Target, RNA-binding protein Hfq from Flexistipes: MGKKVNIQDVFLNYVRKKRITVAVYLINGVKLEGVVKGFDNFVIIIKDDSQKMIYKHAISTITPSVEIEDIEIE

Starting antibody Fv, heavy chain (H:) and light chain (L:), each numbered sequentially from its first residue: VH: DVKLVESGGGLVKLGGSLKLSCAASGFTFSDALLSWVRQTPEKRLELVAVIGTEESIKYYPDTVKGRFTISRDNAQNTLYLQMSSLKSEDTALYYCARTDPENPVYIDYWGQGTTLTVSS VL: DVVMTQTPLSLPVSLGDQASISCRSSQSLGANDGNTLLHWYLQKPGQSPKLLIYKASNRYSGVPDRFSGSGSGTDFTLKISRVEAEDLGVYFCSQMLTVPPTFGGGTKLEIK

Computed backbone of the complex, before any changes:
Amino acid sequence: MGKKVNIQDVFLNYVRKKRITVAVYLINGVKLEGVVKGFDNFVIIIKDDSQKMIYKHAISTITPSVEIEDIEIE
Amino acid sequence: DVKLVESGGGLVKLGGSLKLSCAASGFTFSDALLSWVRQTPEKRLELVAVIGTEESIKYYPDTVKGRFTISRDNAQNTLYLQMSSLKSEDTALYYCARTDPENPVYIDYWGQGTTLTVSS
Amino acid sequence: DVVMTQTPLSLPVSLGDQASISCRSSQSLGANDGNTLLHWYLQKPGQSPKLLIYKASNRYSGVPDRFSGSGSGTDFTLKISRVEAEDLGVYFCSQMLTVPPTFGGGTKLEIK
């Protein structure tokens, strides 16, 4: 069971602002890739060649495409 | 009490345009994920658009993408659906729907719906 | 999109009978917190859908205890222990695990 449902807004904001490509792994095993275009408490929008809306409760893990330098977390 | 009241439906010719409104009350509008769901004459329910808590967070299925625009006015507690290039397949009863802001995994309230009929 | 398949399409019953409605999803509906995101709605004649059961088995506020939901994974059941006249209408199952949320084709509960 994934524990990434409560992914911190700091991380999402960082990758969105820096336009870092992320891989979003869904709980059903599907992998989606793209740049985060926006998010709120319920959903994330990512885009590669198309825009996708993803419920946060369906996400297992989000990983960045590049190593992220120290982010002020918490 | 949560209330959702749709309006603006009517009879429209093929290729026409129409804007639907949904007046909301009884909850903090700006906190809610909102949707338009339509019921076809065959009684099937299908999602038409989703808007997140902010205007920029939207989803459309391919059947309406590029023709429909969902929007919200948080100051007036109103959800909108702007429809254009209407097709006969768009004939349906259109519902405004709220996802429960405290348990955001289901739609808990639907309006009464407003009917769009697209005629040739 | 997740396909939701309901059976039967029409369910004639006598008042006081038990009724059982089946819903199957094309994929598992378990969310990352362990909840099953399968919901049941009742649309009475001339009305909009109303939430009846959420997360497979939880009765929404004001729903009588003669309604019960069960199931996990991909197979789900709604049961009505003793059908009353106000239970007539179309029942829809729905999933909200993935975007877009999708609905079953409906089961019409009718007397006879």
């Amino acid at each position: 069971m994934g524990k990434k449902v409560n992914i911190q807004d700091v991380f999402l904001n960082y990758v969105r602002k820096k336009r870092i490509t992320v891989a979003v792994y869904l709980i059903n095993g599907v992998k989606l890739e793209g740049v985060v275009k926006g998010f709120d408490n319920f959903v994330i929008i990512i885009k590669d060649d198309s825009q996708k809306m993803i419920y946060k409760h369906a996400i297992s893990t989000i990983t960045p495409s590049v190593e992220i330098e120290d982010i002020e977390i918490e | 009490d949560v209330k959702l009241v749709e309006s603006g439906g009517g009879l429209v010719k093929l290729g026409g345009s129409l804007k639907l409104s949904c007046a909301a009350s009884g909850f903090t509008f700006s906190d809610a994920l909102l949707s338009w769901v339509r019921q076809t004459p065959e009684k099937r329910l299908e999602l038409v658009a989703v808007i997140g808590t902010e205007e920029s967070i939207k989803y459309y299925p391919d059947t309406v993408k590029g023709r429909f625009t969902i929007s919200r006015d948080n100051a007036q507690n109103t959800l909108y659906l702007q429809m254009s290039s209407l097709k006969s397949e768009d004939t349906a009863l259109y519902y405004c729907a709220r996802t429960d802001p405290e348990n955001p995994v289901y739609i808990d309230y639907w309006g009464q719906g407003t009917t769009l009929t697209v005629s040739s | 999109d997740v396909v939701m398949t309901q059976t039967p399409l029409s369910l004639p019953v006598s008042l006081g009978d038990q009724a059982s409605i089946s819903c199957r999803s094309s994929q598992s509906l378990g969310a990352n917190d362990g909840n099953t995101l399968l919901h049941w709605y009742l649309q009475k004649p001339g009305q909009s859908p109303k939430l009846l059961i959420y997360k497979a088995s939880n009765r929404y506020s004001g729903v009588p205890d003669r309604f019960s939901g069960s199931g996990s994974g991909t197979d789900f059941t709604l049961k009505i222990s003793r059908v009353e006249a106000e239970d007539l209408g179309v029942y829809f199952c729905s999933q909200m695990l993935t975007v877009p949320p999708t609905f079953g084709g409906g089961t019409k509960l009718e007397i006879k």

Every structure and outcome here is computed rather than measured, so the predicted effects on binding may be mistaken.

## Variant 1: H:Glu54 to Lys

What happens when H:Glu54, in CDR-H2, changes to Lys, replacing a negative side chain with a positive one?

Result: The variant outperforms the parent in silico, so the change is carried forward. In the starting design, H:Glu54 has no steady contact with the target. H:Lys54 reaches it, with its side chain hydrogen-bonding to the backbone of target Phe39. That new bond is the likely reason for the predicted gain, since the old residue had nothing comparable to lose.

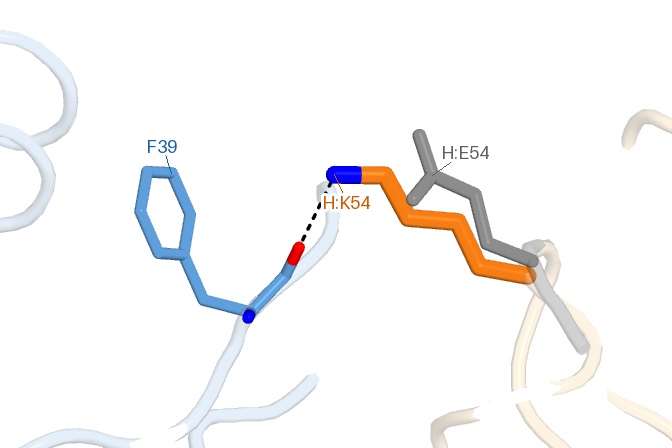
H:Glu54 to Lys beside target Phe39, with the old side chain in gray, the new one in orange and the target residue in blue. These views use one predicted model apiece and draw its polar contacts as dashes; some don't hold up in repeat predictions, and the text doesn't count them.

## Variant 2: H:Leu33 to Met with L:Val99 to Phe

Can two nonpolar residues, H:Leu33 in CDR-H1 and L:Val99 in CDR-L3, be exchanged together for Met and the larger, aromatic Phe?

Result: This pair underperforms the parent in silico, and neither change is kept. Both new side chains hold their old contacts and add one. H:Met33 stays against target Phe42 and also meets target Val43, while L:Phe99 keeps target Met53, Ile54 and Tyr55 and reaches Val43 too. Elsewhere, H:Val50 loses its contact with target Met53, and H:Ile57 trades target Asp40 for Gly38. The added bulk may disturb these neighbors, but the pair was tested together, so neither change can be blamed alone.

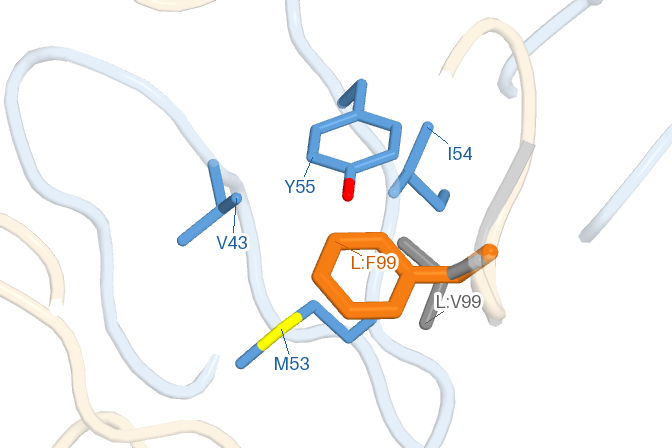
L:Val99 to Phe, with target Val43, Met53, Ile54 and Tyr55.

## Variant 3: H:Val105 to Asn

H:Val105 is a nonpolar residue in CDR-H3. Does a polar Asn serve as well in its place?

Result: In silico the variant performs about the same as the parent, which stays in place. H:Val105 rests against target His57; H:Asn105 makes a hydrogen bond to that same histidine instead. L:Ala31 also comes into contact with His57. A plausible reading is that one kind of contact pays for the other, because histidine offers both a ring surface and polar atoms.

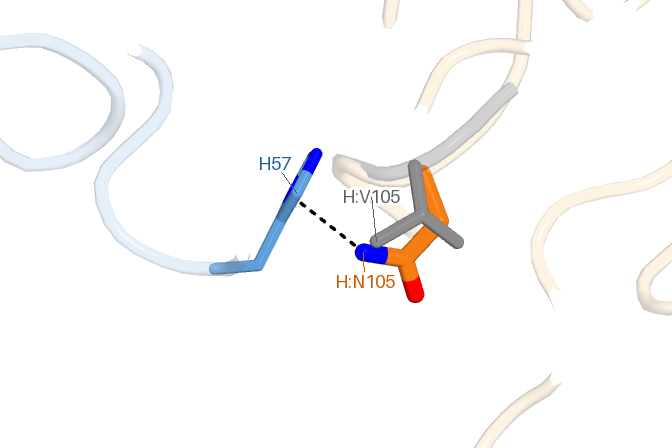
H:Val105 to Asn, with target His57.

## Variant 4: H:Gly52 to Ile with L:Leu37 to Ser

What if H:Gly52 in CDR-H2 gains a bulky nonpolar side chain, as Ile, while L:Leu37 in CDR-L1 shrinks to a small polar Ser?

Result: The parent remains, as the double change underperforms it in silico. H:Gly52 only grazes target Asp40, whereas H:Ile52 sits against Asp40, Val43 and Ile45. The cost appears next door, where H:Thr53 loses both its hydrogen bonds to Asp40 and its contact with target Phe42. In the light chain, L:Leu37 lies against target His57, and L:Ser37 hardly reaches it. The lost contacts probably outweigh the new ones, though the pair doesn't show which change matters more.

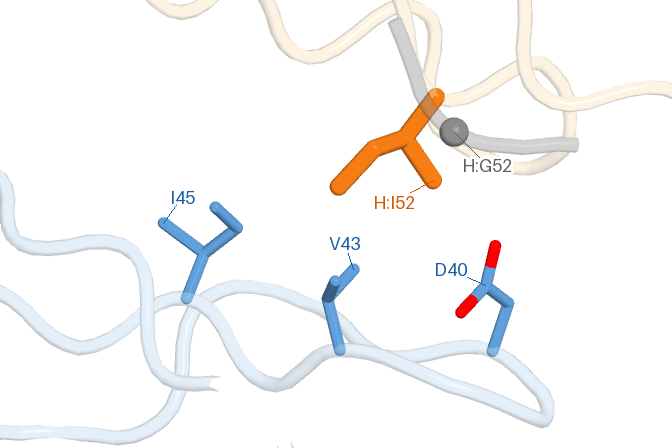
H:Gly52 to Ile, with target Asp40, Val43 and Ile45.

## Variant 5: H:Pro104 to Phe

Would a large aromatic ring be an improvement on H:Pro104, in CDR-H3?

Result: H:Phe104 underperforms in silico, and H:Pro104 is retained. Both residues sit against target Phe42, and no other contact is recorded as changing. The contacts therefore don't explain the predicted loss. What the variant does show is that keeping a contact with an aromatic target residue, even with another aromatic ring, doesn't guarantee an equal result.

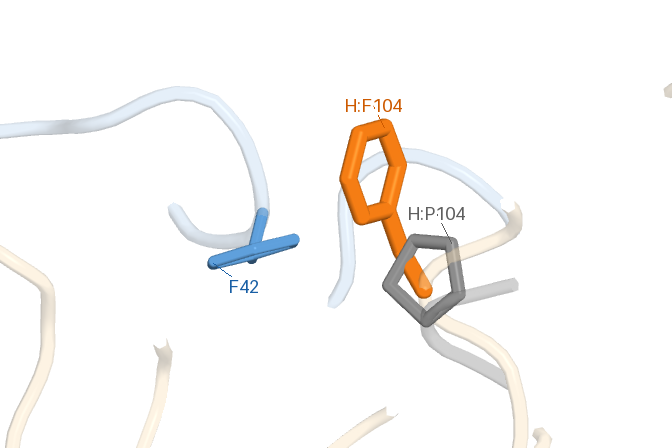
H:Pro104 to Phe, with target Phe42.

## Variant 6: L:Val99 to Trp

How does CDR-L3 cope when L:Val99 becomes Trp, the largest of the standard side chains?

Result: Very badly in silico: the variant underperforms the parent by a wide margin and is dropped. L:Val99 fits against target Met53, Ile54 and Tyr55. With Trp there, the model can't place the residue against the target with any confidence. Size is the likely problem, as the compact valine already touches three target residues and may leave little room for a double ring.

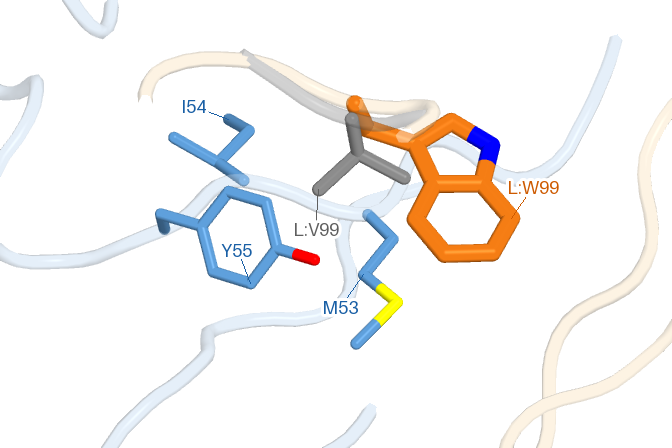
L:Val99 to Trp, with target Met53, Ile54 and Tyr55.

## Variant 7: H:Ile57 to Val

H:Ile57 is in CDR-H2. Does it matter if this nonpolar side chain loses a single carbon, becoming Val?

Result: It does in the prediction, where the variant underperforms the parent, so H:Ile57 stays. The isoleucine touches target Phe39, Asp40 and Ile45. H:Val57 keeps Phe39 and Ile45 but no longer reaches Asp40. The smaller side chain probably covers less of the target's surface here, even though its nonpolar character is unchanged.

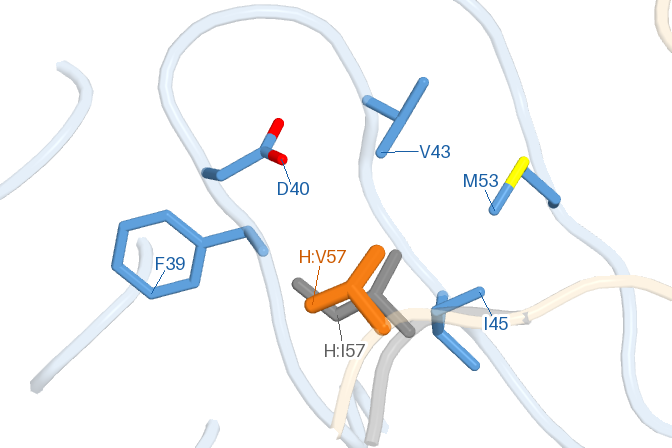
H:Ile57 to Val, with target Phe39, Asp40, Val43, Ile45 and Met53.

## Variant 8: L:Thr98 to Leu

Is a larger, fully nonpolar Leu a good exchange for L:Thr98 in CDR-L3?

Result: Yes in silico, where it outperforms the parent and becomes part of the new one. L:Thr98 makes only light contact with target Asn28 and Tyr55. L:Leu98 touches lightly too, but over a wider area that adds target Leu26 and Ala58. Next to it, the backbone of L:Leu97 gains a hydrogen bond to target His57. The wider nonpolar contact probably helps, since Leu26 and Ala58 are themselves nonpolar.

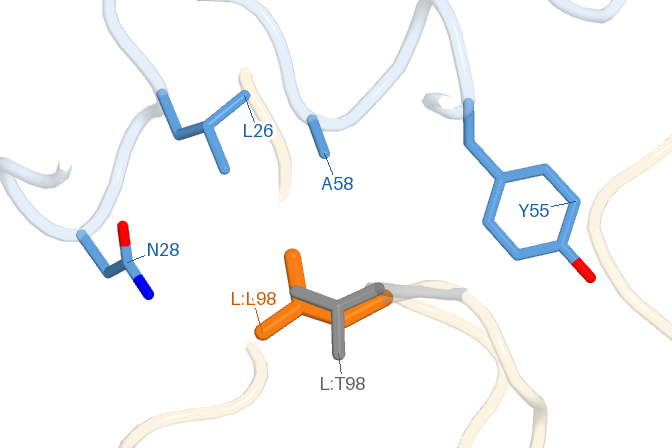
L:Thr98 to Leu, with target Leu26, Asn28, Tyr55 and Ala58.

## Variant 9: L:Leu37 to Ile

Leu and Ile have the same number of atoms but branch differently. Are they interchangeable at L:Leu37, in CDR-L1?

Result: Not according to the prediction: L:Ile37 underperforms the parent, which keeps its leucine. L:Leu37 sits firmly against target His57, while L:Ile37 makes only slight contact with it. Since size and polarity are nearly equal, the shape of the side chain is the likely difference.

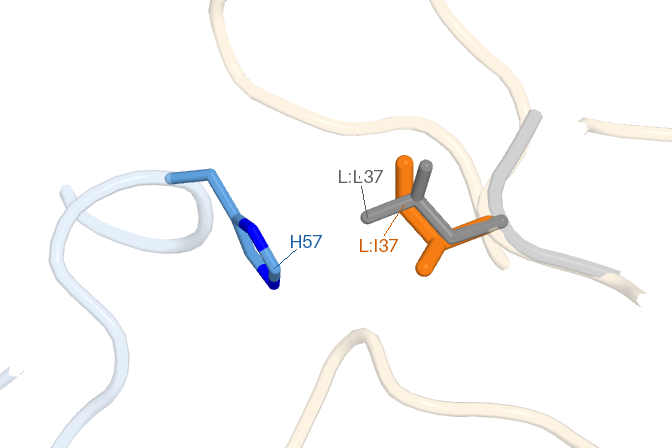
L:Leu37 to Ile, with target His57.

## Variant 10: H:Pro101 to Ala with H:Val105 to Thr

What follows when two CDR-H3 residues change at once, H:Pro101 to the smaller Ala and H:Val105 to Thr, which is similar in size but more polar?

Result: Together they underperform in silico, leaving the parent unchanged. At position 101, proline and alanine alike make only marginal contact with target Phe42. At position 105, valine rests against target His57 and threonine scarcely meets it. That weakened contact may contribute to the predicted loss, but the test doesn't separate the two changes.

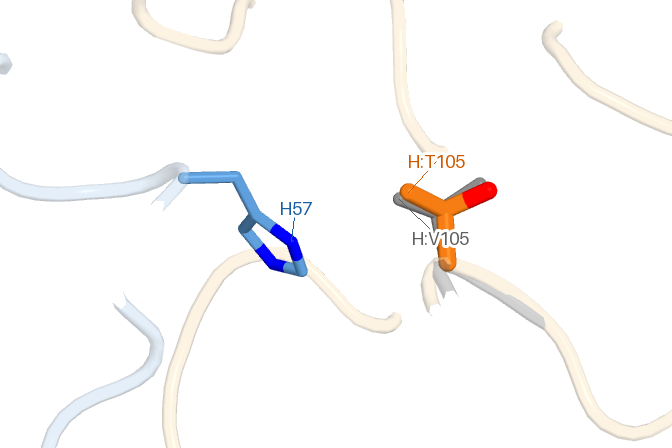
H:Val105 to Thr, with target His57, in the variant that also carries H:Pro101 to Ala.

## Variant 11: H:Pro104 to Ile

Can a flexible nonpolar side chain, Ile, stand in for H:Pro104 in CDR-H3?

Result: It underperforms the parent in silico, and the proline stays. H:Ile104 keeps the contact with target Phe42, but the neighboring H:Val105 loses its hold on target His57. That loss is a possible reason for the poorer prediction. It suggests that residue 104 may matter for its neighbors as well as for its own contact.

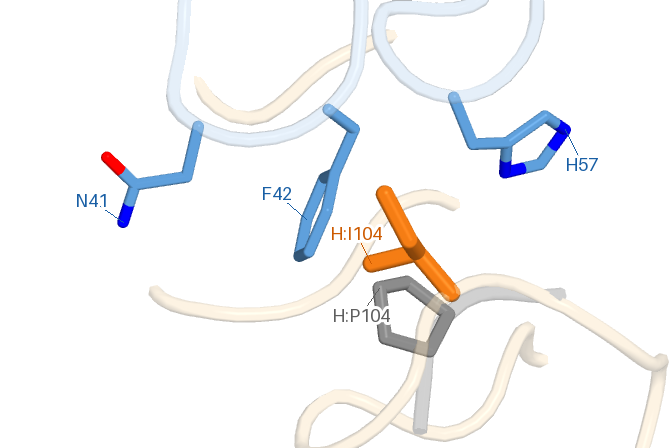
H:Pro104 to Ile, with target Asn41, Phe42 and His57.

## Variant 12: H:Val105 to Thr with L:Gly34 to Asp

Here H:Val105 in CDR-H3 again becomes Thr, this time alongside L:Gly34 to Asp in CDR-L1, which adds a negative charge. How does this pairing fare?

Result: It outperforms the parent in silico, and both changes are carried forward. H:Thr105 stays against target His57, as valine did. L:34 has no steady target contact as either Gly or Asp. Other contacts shift: H:Leu33 meets target Val43, the backbone of H:Pro104 hydrogen-bonds to His57, and the backbone of L:Ser28 does so to target Asn28. In exchange, H:Ile57 leaves target Asp40, L:Gln27 loses a hydrogen bond to Asn28, and L:Asn32 loses one to the backbone of target Lys56. The new contacts may outweigh the lost ones, but the credit can't be divided between the two changes.

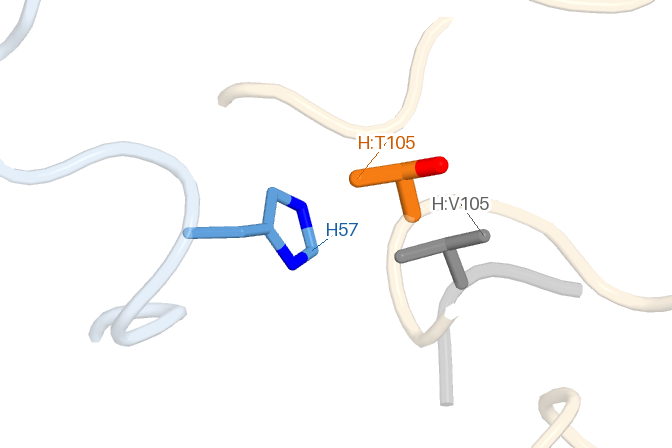
H:Val105 to Thr, with target His57, in the variant that also carries L:Gly34 to Asp.

## Variant 13: L:Ser28 to Gln

Does a longer polar side chain make a difference at L:Ser28, in CDR-L1?

Result: Hardly any in silico, where the variant roughly equals the parent and isn't adopted. The backbone of residue 28 hydrogen-bonds to target Asn28 with either side chain. L:Leu37 does lose its contact with target Ile27. The near tie probably reflects that the key bond comes from the backbone, which both residues share.

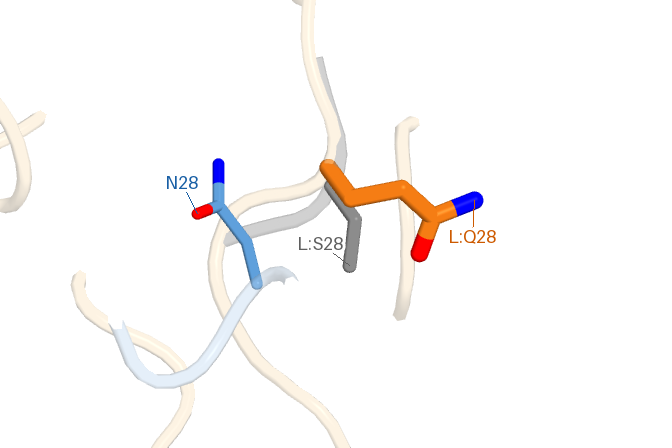
L:Ser28 to Gln, with target Asn28.

## Variant 14: H:Thr53 to Lys with H:Tyr59 to Val

What if two CDR-H2 residues change together, H:Thr53 to a long, positive Lys and H:Tyr59 to a small, nonpolar Val?

Result: The pair falls far short, underperforming the parent heavily in silico, and is discarded. H:Thr53 hydrogen-bonds to target Asp40 through both backbone and side chain, and it also touches target Phe42. H:Tyr59 lies against target Met53. In the variant, neither new residue can be placed with confidence. Opposite charge alone, lysine near aspartate, evidently doesn't rescue the prediction, though the share of each change is unknown.

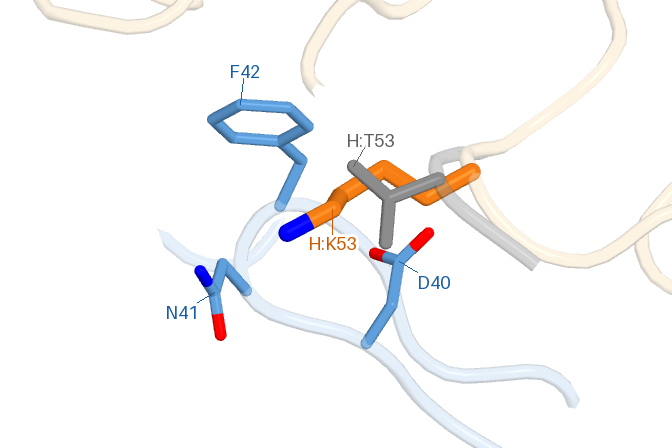
H:Thr53 to Lys, with target Asp40, Asn41 and Phe42.

## Variant 15: H:Gly52 to Tyr

H:Gly52, in CDR-H2, has no side chain. Could a large aromatic Tyr make use of the position?

Result: The variant underperforms the parent by a large margin in silico, and glycine remains. H:Tyr52 does gain contacts, with target Phe42, Val43 and Met53. But H:Leu33 loses Val43, H:Val50 loses Met53, and H:Lys54 gives up its side-chain bond to the backbone of Phe39, forming a backbone bond to Asp40 instead. H:Ile57 regains Asp40. The bulky ring probably displaces neighbors that were already using this surface.

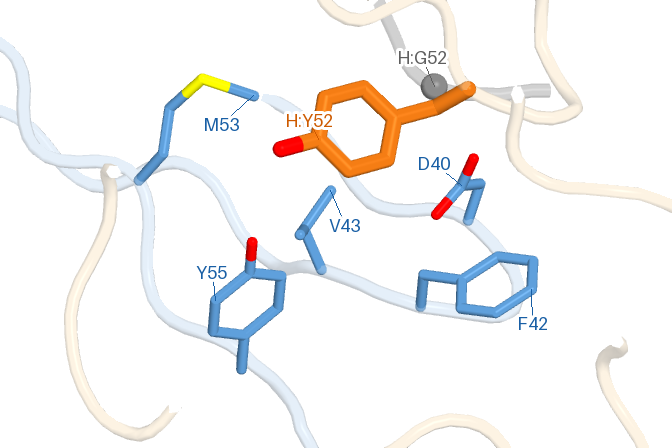
H:Gly52 to Tyr, with target Asp40, Phe42, Val43, Met53 and Tyr55.

## Variant 16: L:Leu97 to Val

How much depends on the full length of L:Leu97, in CDR-L3?

Result: Little, it seems: in silico the variant performs on a par with the parent, which is retained. L:Leu97 touches target Ile27, Asn28 and Ala58, and the shorter L:Val97 keeps all but Ala58. Valine's nonpolar surface is probably enough to hold most of this contact.

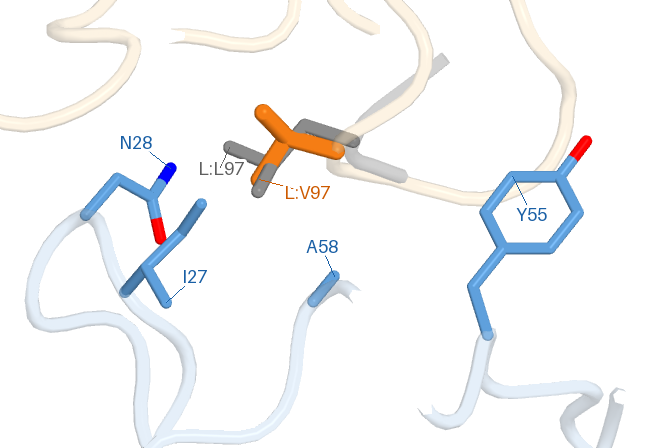
L:Leu97 to Val, with target Ile27, Asn28, Tyr55 and Ala58.

## The best design

The overall best is the parent formed at variant 12. It carries H:Glu54 to Lys, L:Thr98 to Leu, H:Val105 to Thr and L:Gly34 to Asp, and it far outperforms the starting design in silico.

Final design: VH: DVKLVESGGGLVKLGGSLKLSCAASGFTFSDALLSWVRQTPEKRLELVAVIGTKESIKYYPDTVKGRFTISRDNAQNTLYLQMSSLKSEDTALYYCARTDPENPTYIDYWGQGTTLTVSS VL: DVVMTQTPLSLPVSLGDQASISCRSSQSLGANDDNTLLHWYLQKPGQSPKLLIYKASNRYSGVPDRFSGSGSGTDFTLKISRVEAEDLGVYFCSQMLLVPPTFGGGTKLEIK

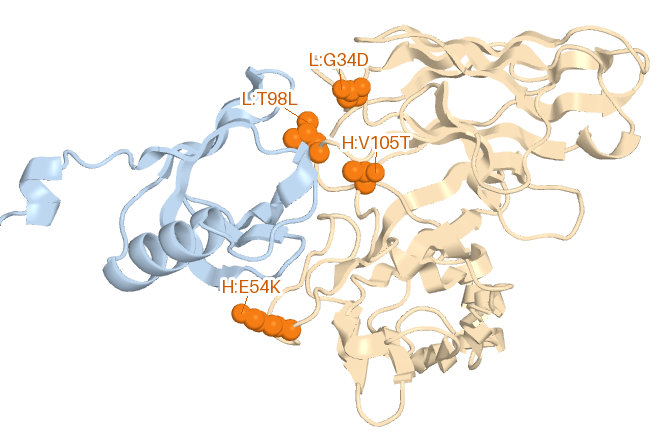
The whole final complex, with the target in pale blue, the binder in pale orange and the side chains that differ from the start as orange spheres.

## What this target wants from a binder

In CDR-H2, the predictions favor a lysine at H:54 that can bond to the backbone of target Phe39, and an isoleucine rather than a valine at H:57. They also favor leaving H:52 as glycine: Tyr is far worse there, and Ile did poorly in a pair. H:Thr53 and H:Tyr59 look worth keeping for their contacts with target Asp40, Phe42 and Met53, though they were only changed together.

In CDR-H3, proline is favored at H:104 over both Phe and Ile, although all three touch target Phe42. H:105 faces target His57 and is more tolerant. Asn matches Val there, and Thr appears in one better pair and one worse pair, so its own effect is unsettled.

In the light chain, leucine is favored at L:37 against target His57, and at L:98, near target Leu26. A compact valine suits L:99, where Trp is far worse and Phe did poorly in a pair. L:28 accepts Ser or Gln, and L:97 accepts Leu or Val. L:Asp34 belongs to a better pair, but its own contribution is unproven.

The broad pattern to avoid is bulk added where neighbors already fill the surface. New contacts count for little in these predictions if they cost established ones.